Mutating a minibinder against a Chloroflexota CBS domain-containing protein

The starting design was a helical, 70-residue minibinder set against a mostly helical face of a CBS domain-containing protein from Chloroflexota. All structures were predicted, and every change in binding was computed from them rather than measured.

Target, possibly one domain of the full protein: MAHQVKDWMSSPVIVIDPDSCVNYALTLMRRRRIHSLVVVLNDSESRYGILTSTDIRNKILAAERQPAEVAVREIMTAPVLTAQADWSLTECSRRMQAAHINHMPVVDENNQLVGIISTTDLFVAAEEIGWEGNP

Starting binder: MSAEEIINMSMREFLRYLLRELEERAEKSPNSEDLRAIIRLLRYILDNGIDVDFDQRDFAERLARRRRRR

Predicted complex (target, then binder):
């Protein structure tokens, strides 16, 4: 059985508006127990950004800024490469390494946002795939 | 390694442990393209000191679920 991005991605994807403040992003991440959000720039054009816990740590804490006073768009990564839901894990892994990224929004064949895939998801997949072969 | 051990490791310690585990499995399953590609990615991350947003608790919980189903 081939393993694809859609089998291992986080779904449903949790999204945020670029005009939202970072303290709301932190609250959302904590409540949903997630470390990344897809920022919707223009859904009809499939344009997205990514905001991660690492972004907030590096760009808010290091800069001594107040999260309530900073908009997501000021610290997000945008625009970002998207993954296709039907990519193999091999293809996904290669794309992350080549682009030096750890997260990608996932779109389906209709360019509809369906999830987010991260290096953590790939590491979990590798661990679980290895155990499936051990009856 | 237990879920408690995973949660208490530093991020870098855990990723090194994971790399070792996956490399051992790859030696036993040389035909897995997916496993080899993910190993290459993990090694790249460790070799370059790349900071990742990794949820050790979520990983430990997913491992515990797998053991119950097995």
């Amino acid at each position: 059985m081939a393993h694809q991005v859609k089998d291992w991605m986080s779904s449903p994807v949790i999204v945020i508006d670029p005009d939202s403040c970072v303290n709301y992003a932190l609250t959302l991440m904590r409540r949903r127990r997630i470390h990344s959000l897809v920022v919707v720039l223009n859904d009809s054009e499939s344009r997205y950004g990514i905001l991660t816990s690492t972004d907030i740590r590096n760009k808010i804490l290091a800069a001594e800024r107040q999260p309530a006073e900073v908009a997501v768009r000021e610290i997000m990564t945008a625009p970002v490469l998207t993954a296709q839901a039907d990519w193999s894990l091999t293809e996904c892994s290669r794309r992350m390494q080549a682009a030096h990224i750890n997260h990608m929004p996932v779109v389906d064949e209709n360019n509809q946002l369906v999830g987010i895939i991260s290096t953590t998801d790939l590491f979990v997949a590798a661990e679980e795939i290895g155990w499936e072969g051990n009856p | 390694m237990s879920a408690e051990e995973i949660i208490n490791m530093s991020m870098r310690e855990f990723l090194r442990y994971l790399l070792r585990e996956l490399e051992e499995r790859a030696e036993k399953s040389p035909n897995s393209e997916d496993l080899r590609a993910i190993i290459r990615l993990l090694r790249y991350i460790l070799d370059n000191g790349i900071d990742v947003d990794f949820d050790q608790r979520d990983f430990a919980e997913r491992l515990a679920r797998r053991r119950r189903r097995r």

Binder helix 3 lay along target residues L89 to H100, and its I38 reached across to target L122, F123 and A126. Helices 2 and 4 added nonpolar contacts around target F123, while the loop before helix 4 hydrogen-bonded to target H35, T52 and T54. Throughout, residues numbered above 70 are the target's, and lower numbers are the binder's unless marked otherwise. Each step was compared with the reference, the best design up to that point.

Step 1 applied R25I+R40D+L46V+R66M to the starting design. R25 had formed a salt bridge with target E127, hydrogen-bonded to its backbone and touched G130 and W131. R40 had sat near the likewise positive R94, L46 had no lasting target contact, and R66 had rested against E128. The modelled interaction got stronger, and the variant became the reference. D40 now formed a salt bridge with R94, I25 kept only G130, and M66 touched E127 and E128. Turning repulsion into attraction at position 40 plausibly helped, though no mutation was isolated.

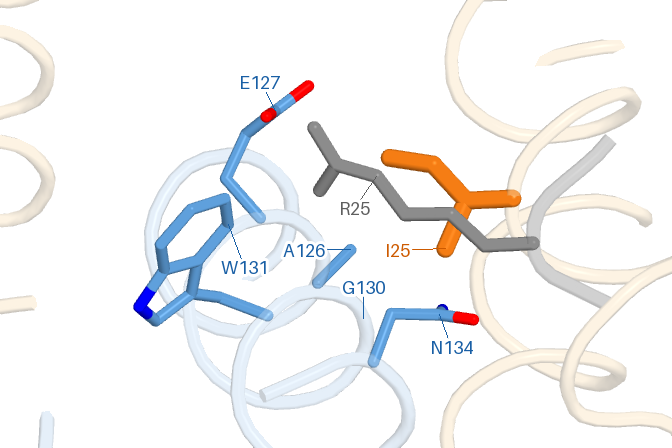
R25I beside target E127, G130 and W131, with the old side chain gray, the new one orange and target residues blue. Throughout, dashed lines are the polar contacts of just the one model drawn; the text goes by what most predictions agree on, which may be fewer bonds.

Step 2 was Y44R, in helix 3, where the tyrosine had leaned on target Q97 and hydrogen-bonded to H100. The variant was a poorer predicted binder and was dropped. Arginine kept both contacts, but the D40 salt bridge to R94 disappeared. A positive charge one turn from D40 may have competed for its carboxylate.

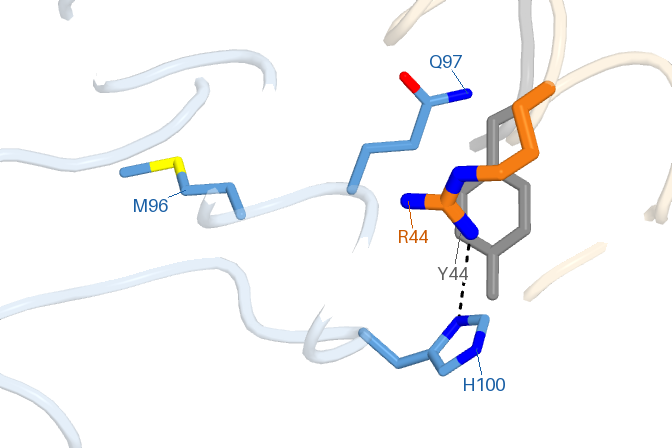
Y44R with target M96, Q97 and H100.

Step 3, Y44W, replaced the same partner of target Q97 and H100 with a larger ring. Predicted binding was about unchanged, so tyrosine stayed. Tryptophan lay against both residues without the hydrogen bond, suggesting that added aromatic surface could stand in for it.

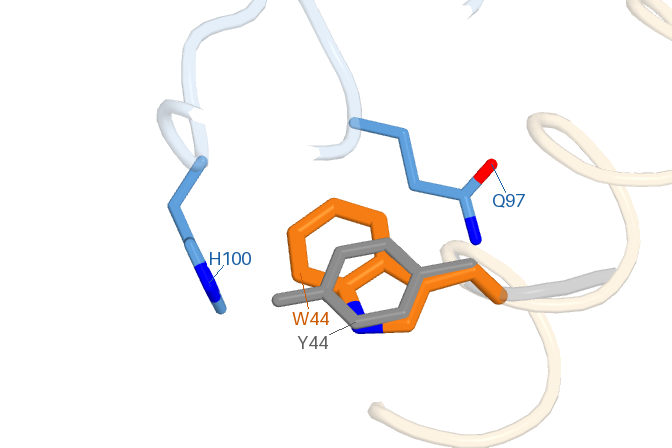
Y44W with target Q97 and H100.

Step 4 combined L41T+D51E+L63H+R70S. In helix 3, L41 had nestled against target S93, M96 and Q97. D51 had grazed target T54, R57 and N102, L63 had touched E127, and R70 had touched W131. The set was computed to be strongly unfavorable and was discarded. T41 hydrogen-bonded to S93 but no longer reached M96 or Q97, and D34 lost contacts with L89 and T90. E51 gained hydrogen bonds to target T54 and N102, H63 gained one to E127, and S70 stayed on W131. The new polar bonds apparently could not repay the loosening of helix 3.

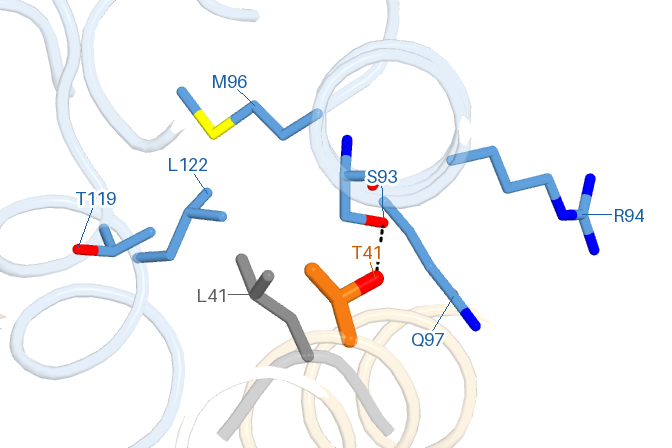
L41T with target S93, M96 and Q97.

Step 5 introduced S32N+L35I+I45F+R70K. S32 had brushed target I129, while L35, I45 and R70 had contacted A126, T119 and W131, respectively. The modelled interaction got weaker, and the reference stood. I35 exchanged A126 for I129, F45 added N102, and N32 and K70 kept the old partners. A beta-branched residue may have suited position 35 in helix 3 less well, but its effect could not be separated from the others.

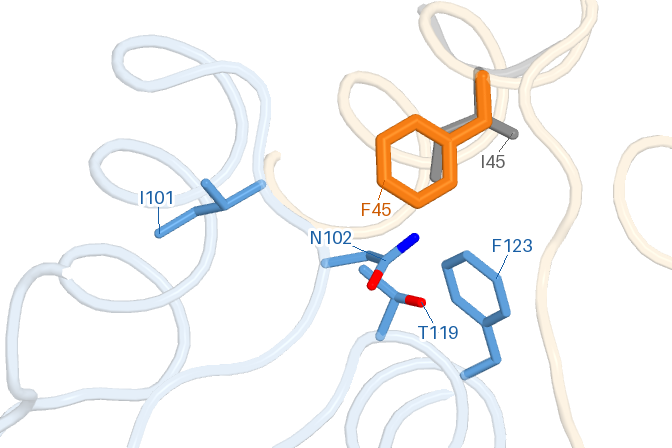
I45F with target N102, T119 and F123.

Step 6 paired L18I+L41F. From helix 2, L18 had lain against target F123 and E127, and L41 had met S93, M96 and Q97. The pair was predicted to destabilize the complex and was not kept. I18 made no persistent contact. F41 extended to T119 and L122, but I45 left T119 and D40 lost its salt bridge. Either the gap at position 18 or crowding by the ring could have outweighed the wider reach.

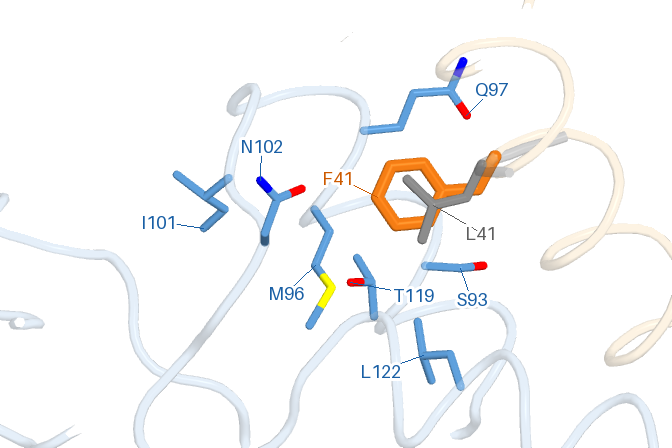
L41F with target S93, M96, Q97, T119 and L122.

Step 7, L35G, removed a side chain that had rested on target A126. This gave a poorer predicted binder, so leucine remained. Glycine only skimmed W131, and new contacts from I25, A37 and L41 did not compensate. Lost nonpolar cover over A126 and glycine's low helix propensity were both likely costs.

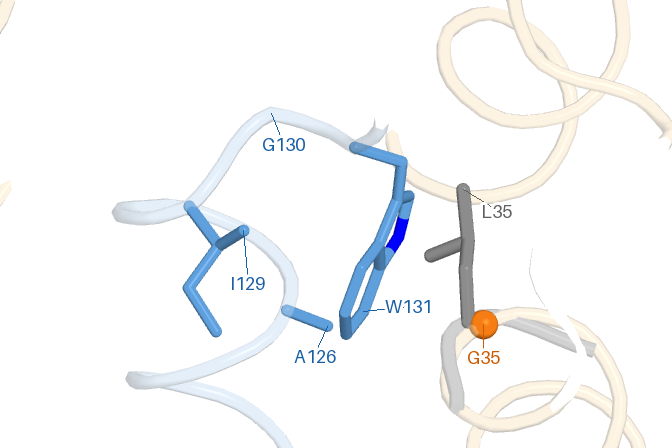
L35G with target A126, I129, G130 and W131.

Step 8 was F54I, in the loop before helix 4, where the reference's phenylalanine had touched target T120. The mutation was computed to be favorable and was carried forward. Isoleucine reached both T120 and F123, although I45 lost T119. The compact, branched side chain seemed to fit beside the target's ring better than another ring had.

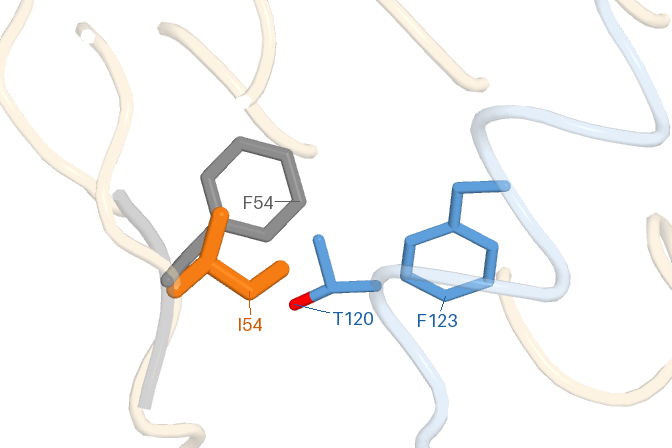
F54I with target T120 and F123.

Step 9 made S10P+S29L+M66Y+R70Q. S10 had no regular target partner, and S29 had only brushed G130, G133 and N134. M66 had touched V124, E127 and E128, while R70 had paired with the charge of E128 and leaned on W131. The modelled interaction stayed about as strong, and none of the mutations was retained. P10 remained uninvolved, L29 settled against I129 and G133, Y66 met target M1, W8 and E128, and Q70 kept only W131. Gains and losses may have cancelled, or all may have been small.

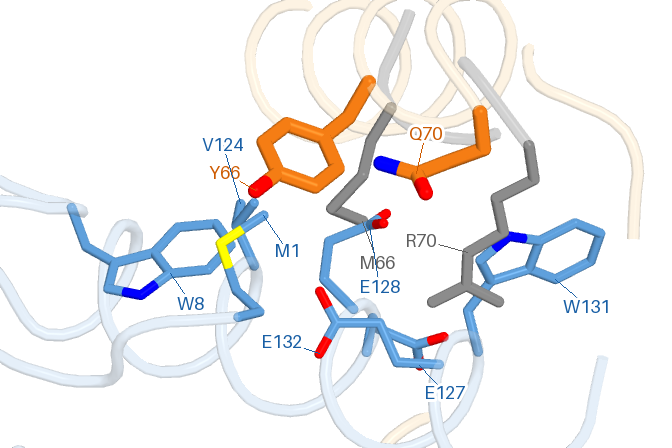
M66Y+R70Q with target M1, W8, E128 and W131.

Step 10 took R70Q alone, replacing the terminal arginine that had contacted target E128 and W131. It was computed to be roughly neutral, leaving the reference in place. Glutamine held W131 but gave up the salt bridge, and M66 lost E127. An ion pair at a presumably mobile chain end appeared to be worth little.

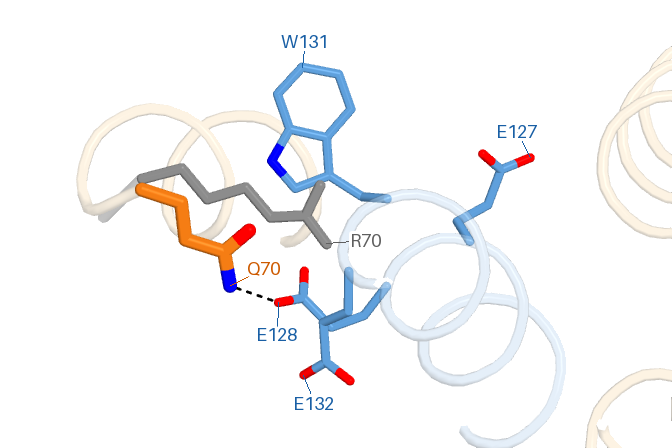
R70Q with target E127, E128 and W131.

Step 11 was L35M+D51L. L35 had contacted target A126, and the loop residue D51 had been in marginal contact with target N58 and N102. The pair was predicted to destabilize the complex and was set aside. M35 still met A126, and L51 remained peripheral. The M66 contact with E127 and the R70 salt bridge vanished, but both had gone in step 10 without evident cost, so the contacts did not explain this result.

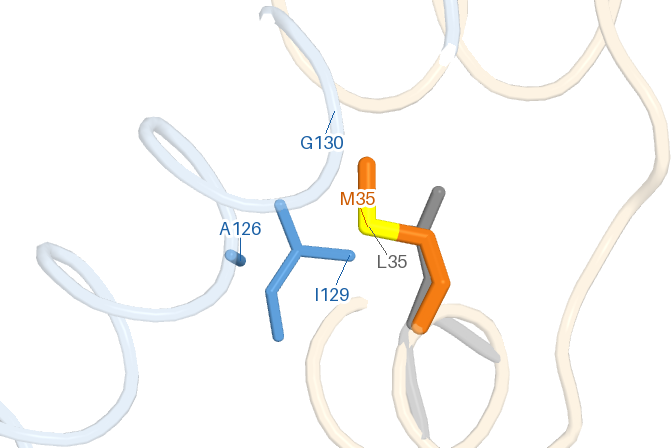
L35M with target A126, I129 and G130.

Step 12 brought together L22N+I38W+F59K+R70Q. L22 had touched target A126 and E127, I38 had sat among L89, L122, F123 and A126, F59 had covered F123 and V124, and R70 had met E128 and W131. The result was a far poorer predicted binder and was discarded. The binder shifted on the target, leaving N22, K59 and Q70 without stable contacts, while W38 lost L89 and L122 and picked up W131. Polar replacements around a nonpolar patch, together with extra bulk at its center, probably disrupted the fit.

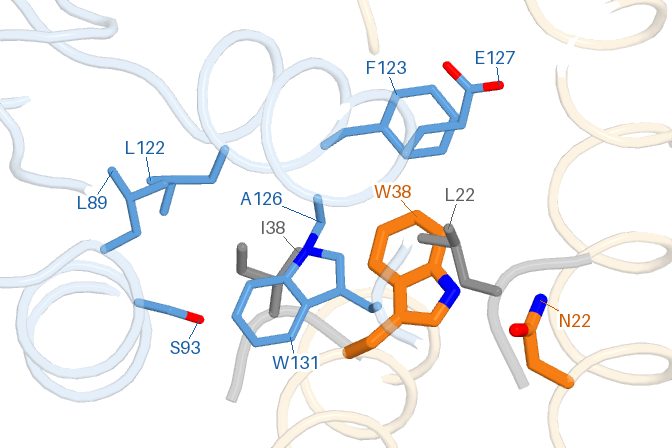
L22N+I38W with target L89, L122, F123, A126, E127 and W131.

Step 13, L22F, enlarged the helix 2 leucine beside target A126 and E127. Predicted stability of the complex hardly moved, and leucine was kept. Phenylalanine preserved both contacts and added F123. The site seemed to have room for a larger nonpolar group without rewarding it.

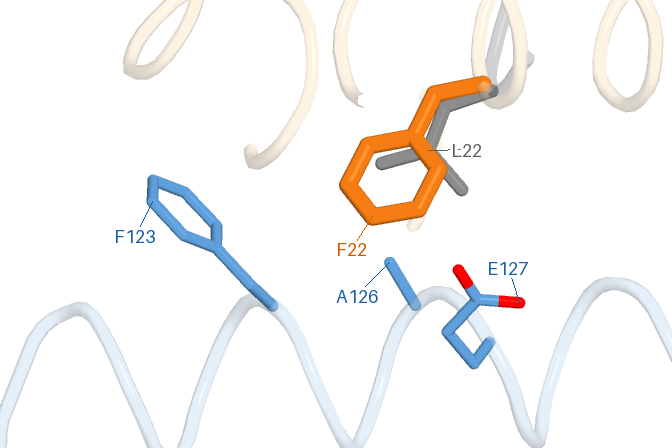
L22F with target F123, A126 and E127.

Step 14 was I38L+R62K. I38 had linked target L89 with L122, F123 and A126, and R62 in helix 4 had formed a salt bridge with D121 while touching V124. The modelled interaction got much weaker, and neither mutation was adopted. L38 lost L89 and F123, K62 kept the salt bridge but lost V124, and the backbones of E33 and D34 no longer hydrogen-bonded to T90. Isoleucine's particular shape may have seated the start of helix 3, although R62K could have shared the blame.

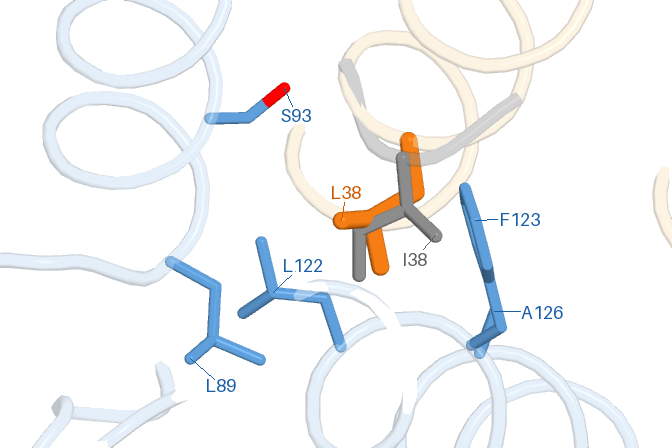
I38L with target L89, L122, F123 and A126.

Step 15, D40R+M66R, restored two starting residues. D40 had formed the salt bridge with target R94, and M66 had lain across V124, E127 and E128. The reversal was computed to be unfavorable, so the reference held. R40 again faced a like charge, and R66 touched only E128. E33 picked up a salt bridge with R94, apparently too little to compensate. This suggested that one or both positions had contributed in step 1.

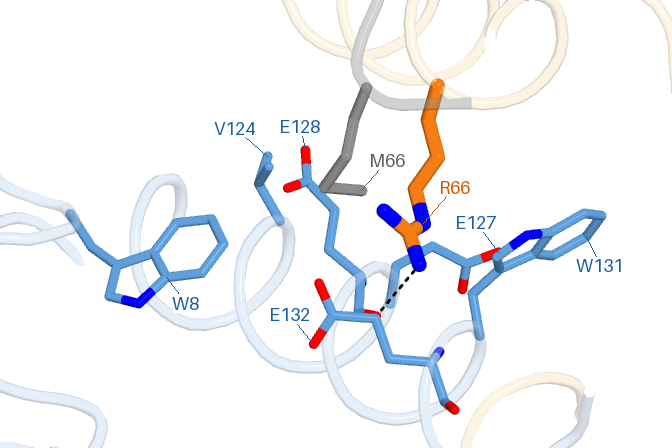
M66R with target V124, E127 and E128.

Step 16 placed S29L+S32N in the loop between helices 2 and 3. S29 had only skirted target G130, G133 and N134, and S32 had grazed I129. The pair was predicted to stabilize the complex and became the reference. L29 rested against I129 and G133, N32 remained marginal, and A37 gained contact with R94. The added nonpolar contact was a plausible cause, but neither mutation was tried alone, and each had appeared earlier in a set that brought no gain.

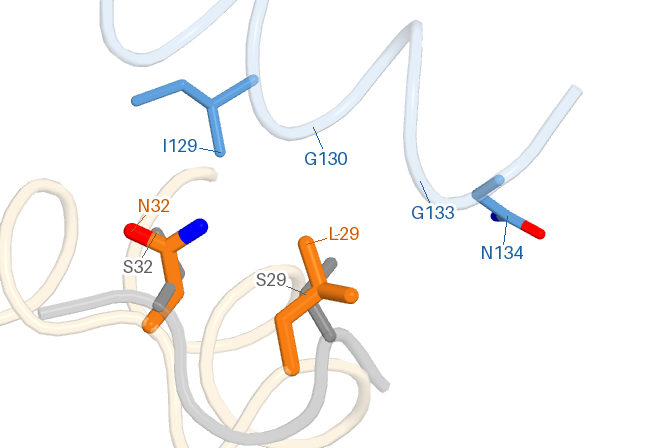
S29L+S32N with target I129, G130, G133 and N134.

The best design overall came from step 16. It carried R25I+S29L+S32N+R40D+L46V+F54I+R66M and was a far better predicted binder than the start, with a confidently modelled interface.

Final binder: MSAEEIINMSMREFLRYLLRELEEIAEKLPNNEDLRAIIDLLRYIVDNGIDVDIDQRDFAERLARMRRRR

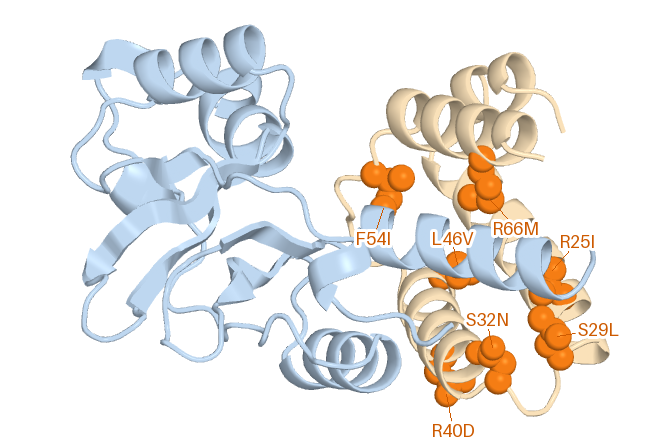
The whole final complex, with the target pale blue, the binder pale orange and side chains that differ from the start as orange spheres.

Overall, the predictions favored closely fitted nonpolar side chains around target F123 and A126, supplied by binder L18, L22, L35, I38, L42, I54 and F59, with L41 against target S93, M96 and Q97. Isoleucine was preferred to phenylalanine at binder position 54, while position 22 accepted leucine or phenylalanine and position 44 tyrosine or tryptophan. Around this core, the favored designs kept binder D34 hydrogen-bonded to target T90, an acid at position 40 opposite R94, and R62 opposite D121. They also placed nonpolar residues at binder positions 25, 29 and 66 along target E127 to G133, although these, like D40, were supported only in combination.

The predictions argued against glycine at binder position 35 and arginine at 44. They also disfavored combinations that reshaped I38 or L41, made positions 22 and 59 polar, or returned a positive charge beside target R94. Extra contacts or hydrogen bonds did not improve predicted binding when helix 3 lost part of its hold in exchange.